# Nanobody substitutions against a Bacteroides IS110-like transposase domain

The starting design is a nanobody (VHH) modelled against a Transposase IS110-like N-terminal domain-containing protein from Bacteroides, with all three CDR loops at the interface. The target sequence may represent a single domain of that protein.

Target: MRIVCGLDVHKDSVFVCILNEKGEKFEAKYGVLTPELEELHQLLLTHEVKEVTMESTSIYWYPIWRILSDIECLKLVNPLLHQAASRQKK

Starting nanobody: QVQLQESGGGSVQAGGSLRLSCVASGSTSGILAMDWYRQAPGKQRELVAGIAIGDVTIYGDFVKGRFTISRDNAKNTVYLQMDSLKPEDTAVYYCAAARVDEDYVLKIYWGHGTQVTVSS

Numbering is sequential along each chain and follows no antibody scheme. CDR1 and CDR2 gather around the target's helical Y62: A33, A52 and I58 rest against it, while D35 and the backbone of I51 hydrogen-bond to it. Binder L32 touches target W61 and L81, I53 also meets L81, V56 covers target I59, and framework L47 reaches target R66.

CDR3 runs along a target strand. Its Y104 and L106 pair backbone to backbone with target L76 and L74, respectively, and V105 lies against target K75. Binder A98, L106 and I108 surround target W65.

All structures and outcomes are computed rather than measured, with binding changes reflecting how a structure prediction model rates each variant's interface.

## V100Q

V100Q in CDR3 is predicted to boost binding. Valine has no stable contact with the target, whereas the longer, polar glutamine hydrogen-bonds to the backbone of target L76. This plausibly adds an anchor beside the strand pairing, and the candidate becomes the current lead.

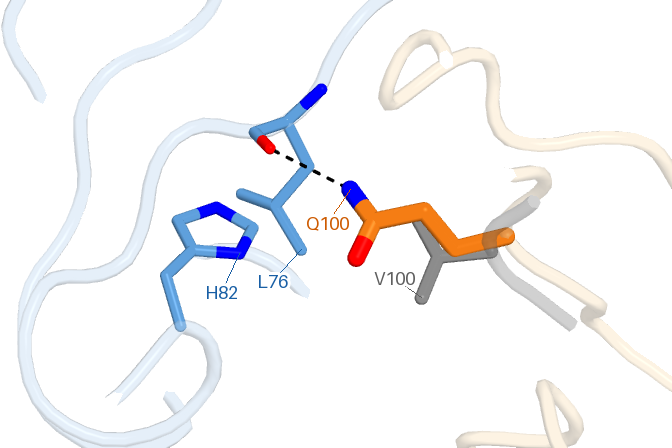
V100Q near target L76 and H82, with the old side chain in gray, the new one in orange and target residues in blue. These views use one predicted model apiece and draw its polar contacts as dashes; only those that persist from model to model count as bonds in the text.

## I58R

With I58R in CDR2, predicted binding is weaker than for the current lead. Arginine still lies against target Y62, but it brings a positive charge close to target R66. Repulsion is the likely cost, and I58 stays.

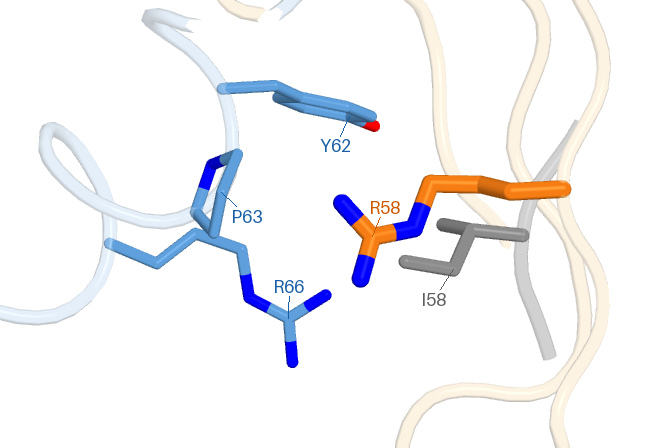
I58R with target Y62, P63 and R66.

## L106S

The CDR3 substitution L106S underperforms badly in silico. Leucine nestles against target W61, W65 and L76 while its backbone pairs with L74. The serine variant cannot be placed reliably, probably because a small polar side chain leaves this hydrophobic site unfilled.

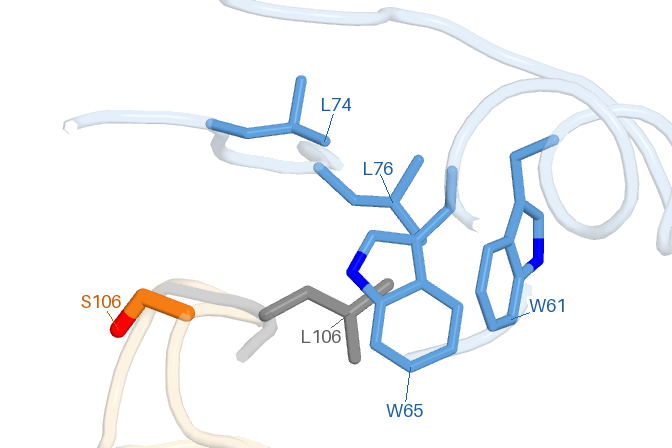
L106S among target W61, W65, L74 and L76.

## L32M and Q100F

Combining L32M in CDR1 with Q100F in CDR3 is predicted to diminish binding sharply. In the current lead, L32 touches target W61 and L81, and Q100 bonds to the target L76 backbone. Phenylalanine's side chain cannot make that bond, but the variant's placement is uncertain and either substitution could be responsible.

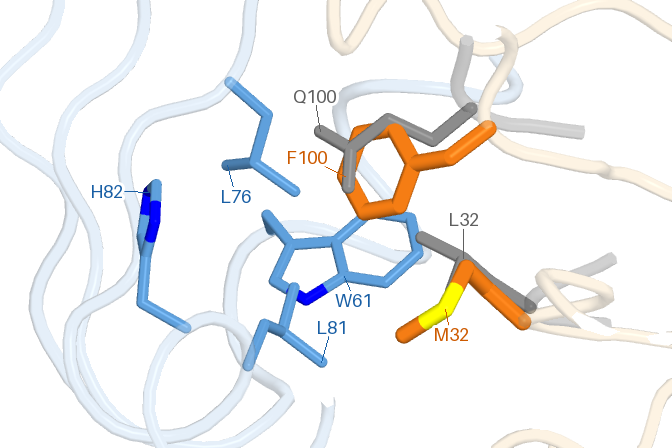
L32M and Q100F with target W61, L76, L81 and H82.

## L106F

L106F makes predicted binding much weaker. Phenylalanine is hydrophobic, like the leucine that sits against target W61, W65 and L76, yet no dependable complex emerges. The site appears to select for shape too, and a rigid ring may fit poorly between these residues.

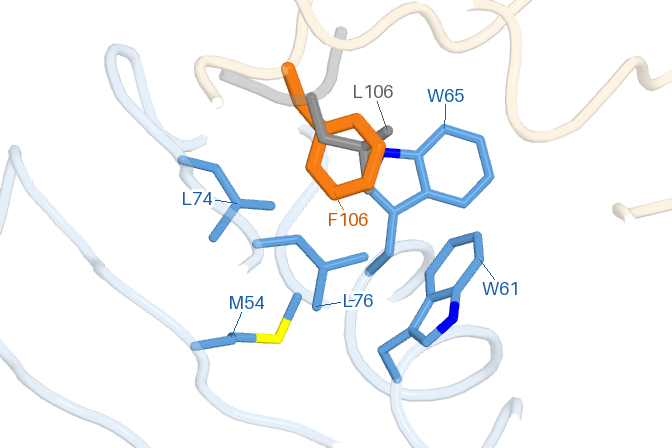
L106F among target M54, W61, W65, L74 and L76.

## Y104P and K107H

The CDR3 pair Y104P and K107H strongly underperforms in silico. Y104 normally bonds to the target L76 backbone and leans on H82, while K107 only grazes target W65. Proline lacks a backbone NH and could disrupt strand pairing, although the unresolved binding geometry and the second substitution leave this unproven.

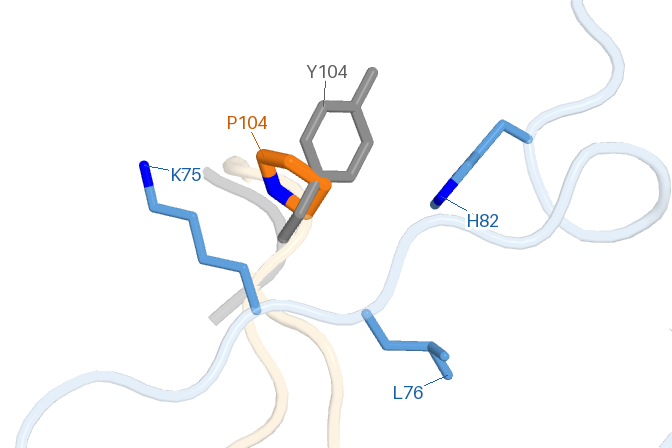
Y104P laid onto the earlier design's pose, with target K75, L76 and H82.

## A52Q and I108M

For A52Q in CDR2 with I108M in CDR3, predicted binding is far weaker. In the current lead, A52 touches target I59 and Y62; glutamine keeps I59 but trades Y62 for W61. Methionine retains isoleucine's contact with target W65. A polar amide may suit this hydrophobic patch poorly, but the two effects cannot be separated.

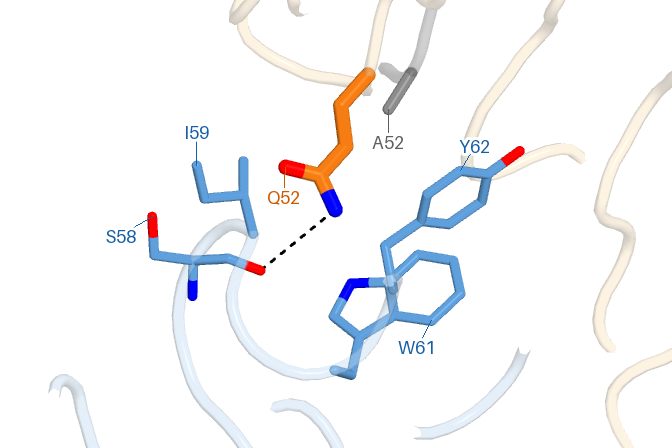
A52Q with target S58, I59, W61 and Y62.

## L32T and G50V

L32T in CDR1 and G50V in CDR2 together leave predicted binding about unchanged. Threonine keeps target W61 but gives up L81, while valine meets target I59 and Y62 where glycine only brushed Y62.

Nearby contacts rearrange. Binder A33 moves from target Y62 to W61, binder Y37 gains a hydrogen bond to Y62, and I58 reaches target I59. Binder A52 and I53 lose target Y62 and L81, respectively. Gains and losses seem to cancel, and neither substitution is kept.

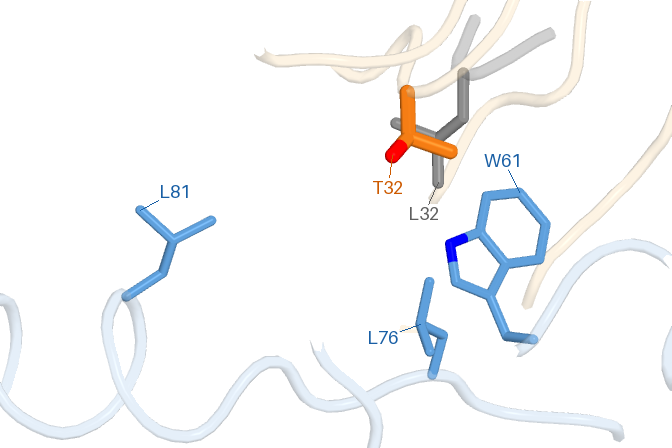
L32T with target W61, L76 and L81.

## L106Y

L106Y is predicted to diminish binding greatly. Tyrosine puts a bulky ring and a hydroxyl where leucine meets target W61, W65 and L76, and the nanobody has no well-defined placement. As with phenylalanine, a mismatch in shape is a reasonable explanation.

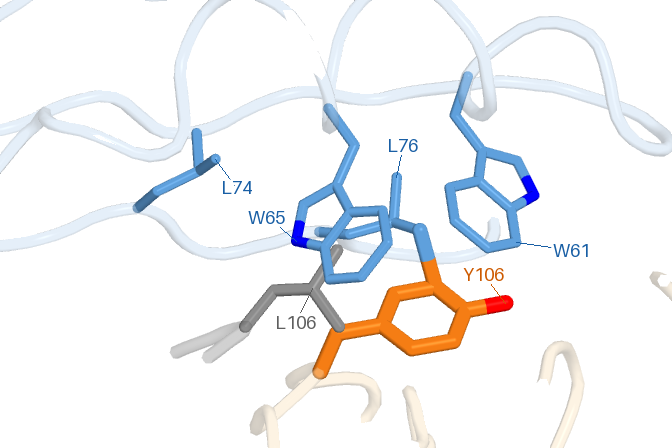
L106Y among target W61, W65, L74 and L76.

## Y104G

The Y104G candidate underperforms the current lead in silico. Glycine preserves the backbone bond to target L76 but loses the ring's contact with H82. Elsewhere, binder L106 gains packing against target L74, and L32 loses target L81. The tyrosine side chain thus appears to matter, perhaps both by covering H82 and by keeping CDR3 less flexible than glycine does.

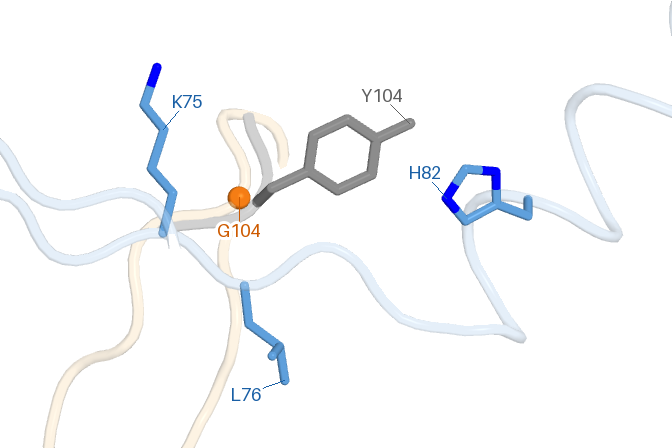
Y104G beside target K75, L76 and H82.

## I53L and Q100H

Pairing I53L in CDR2 with Q100H in CDR3 gives much weaker predicted binding. The original residues contact target L81 and the L76 backbone, respectively. Altered branching or histidine's different hydrogen-bond geometry could disturb those contacts, but the modelled complex is too uncertain to tell.

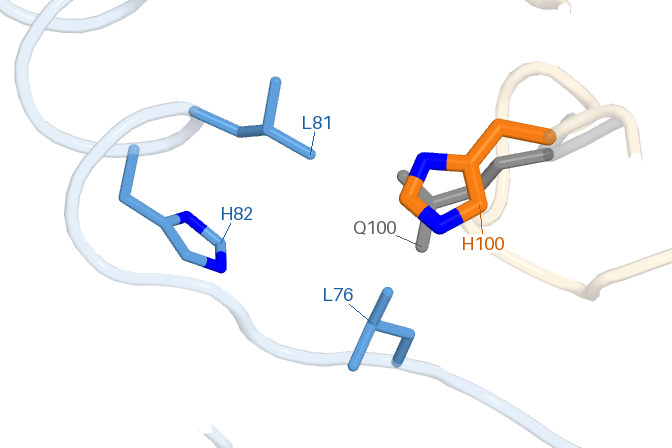
Q100H with target L76, L81 and H82.

## A52G and I58S

A52G and I58S, both in CDR2, underperform by a wide margin in silico. A52 touches target I59 and Y62, and I58 also rests on Y62. Both substitutions remove nonpolar surface from this patch, which may be why no convincing arrangement is found.

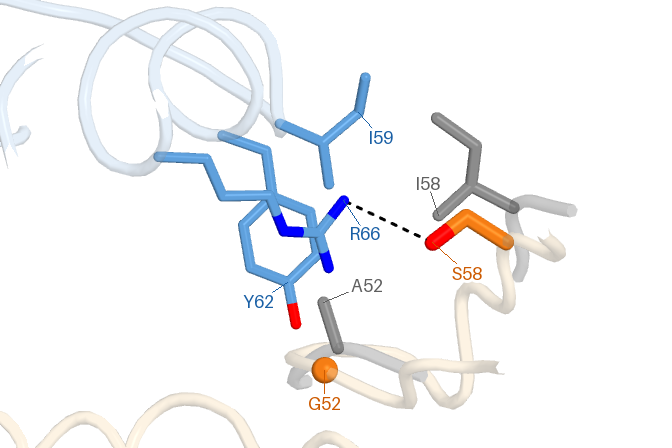
A52G and I58S with target I59, Y62 and R66.

## I108V

I108V in CDR3 makes little difference to predicted binding. The shorter valine still reaches target W65, although binder L32 loses its contact with target L81. Isoleucine's extra carbon seems to contribute little, and the current lead is unchanged.

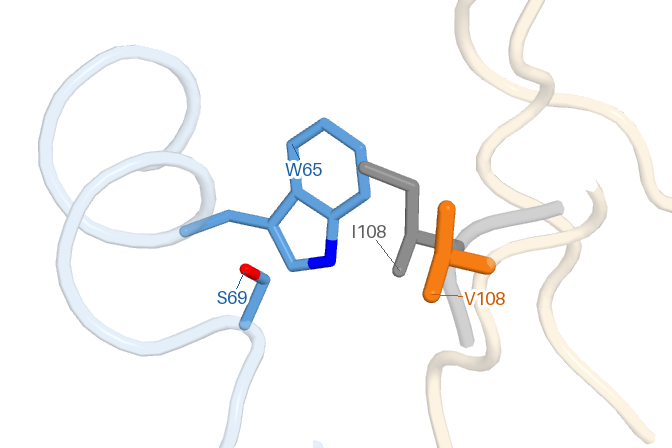
I108V beside target W65 and S69.

## G50S

With G50S in CDR2, predicted binding drops steeply. Glycine only skims target Y62, and the serine variant has no trustworthy placement. The contacts do not explain this result, and size alone is an unlikely cause, since the larger valine is tolerated alongside L32T.

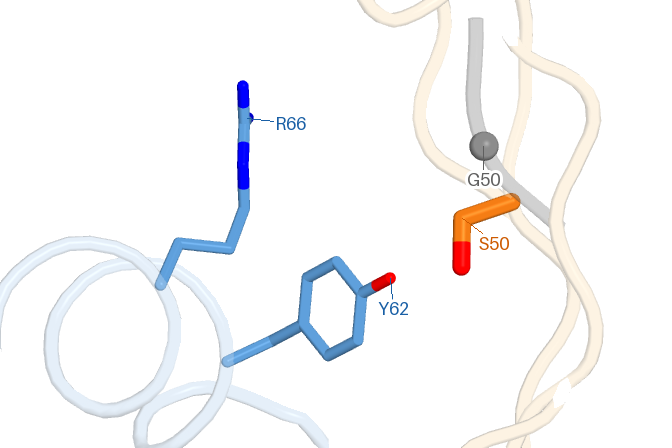
G50S near target Y62 and R66.

## I108R

I108R outperforms the current lead in silico. Arginine keeps the contact with target W65, extends to S69 and hydrogen-bonds to the backbones of both. Its long nonpolar stem and polar tip appear to suit this junction of helix and loop, even though binder L47 loses target R66. The current lead now carries V100Q and I108R.

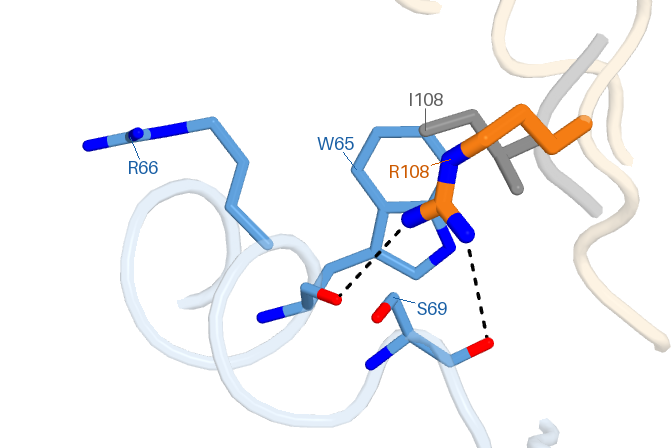
I108R with target W65, R66 and S69.

## D35F and E102Q

D35F in CDR1 with E102Q in CDR3 is predicted to diminish binding. Phenylalanine lies against target Y62 and W65 but gives up aspartate's hydrogen bond to Y62. Position 102 has no persistent target contact either way.

Binder Y37 gains a hydrogen bond to Y62, L47 comes against the same ring, and A33 gains target W61 as L32 loses it. These additions do not yield a net benefit. The lost D35 bond is a plausible cause, though E102Q cannot be excluded.

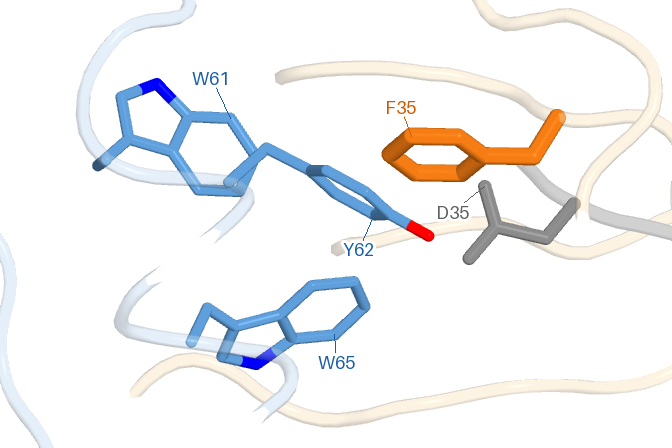
D35F with target W61, Y62 and W65.

## A52I and I58V

With A52I and I58V in CDR2, predicted binding is stronger. In the current lead, A52 touches only target I59, whereas isoleucine spans I59 and Y62. Valine at 58 retains Y62, and binder L47 regains target R66. The pair may distribute hydrophobic bulk better over this patch. Both are kept, and neither can be credited alone.

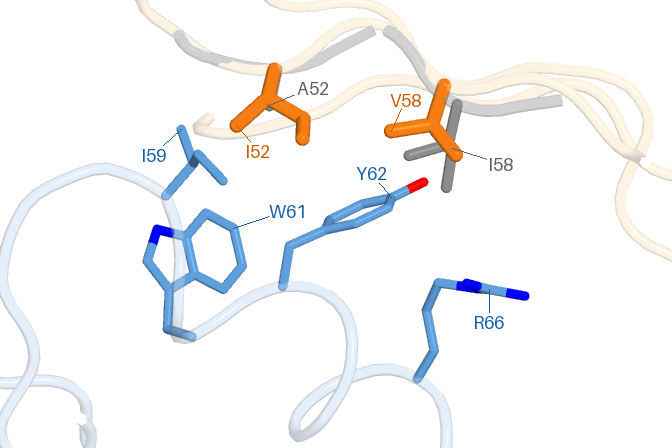
A52I and I58V with target I59, W61, Y62 and R66.

## A52I, I58V, V100Q and I108R together

The best design in the series: QVQLQESGGGSVQAGGSLRLSCVASGSTSGILAMDWYRQAPGKQRELVAGIIIGDVTVYGDFVKGRFTISRDNAKNTVYLQMDSLKPEDTAVYYCAAARQDEDYVLKRYWGHGTQVTVSS

Its predicted binding is far stronger than that of the starting design, and its interface is modelled with moderate confidence. Q100 still bonds to the target L76 backbone. R108 rests on target W65, but its hydrogen bonds and S69 contact do not persist in this model, so they are less certain.

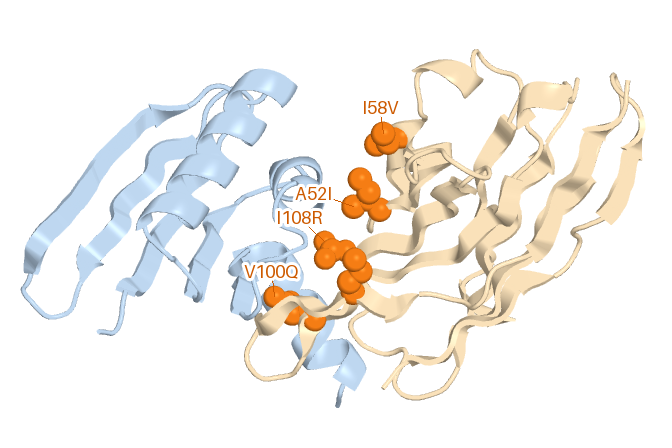
The whole final complex, with the target in pale blue, the binder in pale orange and the side chains that differ from the start as orange spheres.

## What this target wants from a binder

The predictions favor a CDR3 that pairs with the target strand at L74 and L76 while covering W61 and W65. Binder position 106 prefers leucine over serine, phenylalanine and tyrosine alike. Tyrosine at 104 covers target H82, glutamine at 100 supplies a hydrogen bond to the strand, and arginine at 108 does better beside W65 than shorter branched residues.

Around target I59 and Y62, the predictions favor aliphatic side chains, with I52 and V58 the best pair tried, and support keeping D35 as a hydrogen-bond partner. Binder L32 and I53 cover target W61 and L81, though neither is tested alone.

They argue against positive charge at binder position 58 near target R66, serine at 50 and glycine at 104. Paired substitutions also suggest, less directly, avoiding proline in the strand-pairing segment, rings at 100 and loss of nonpolar surface from CDR2.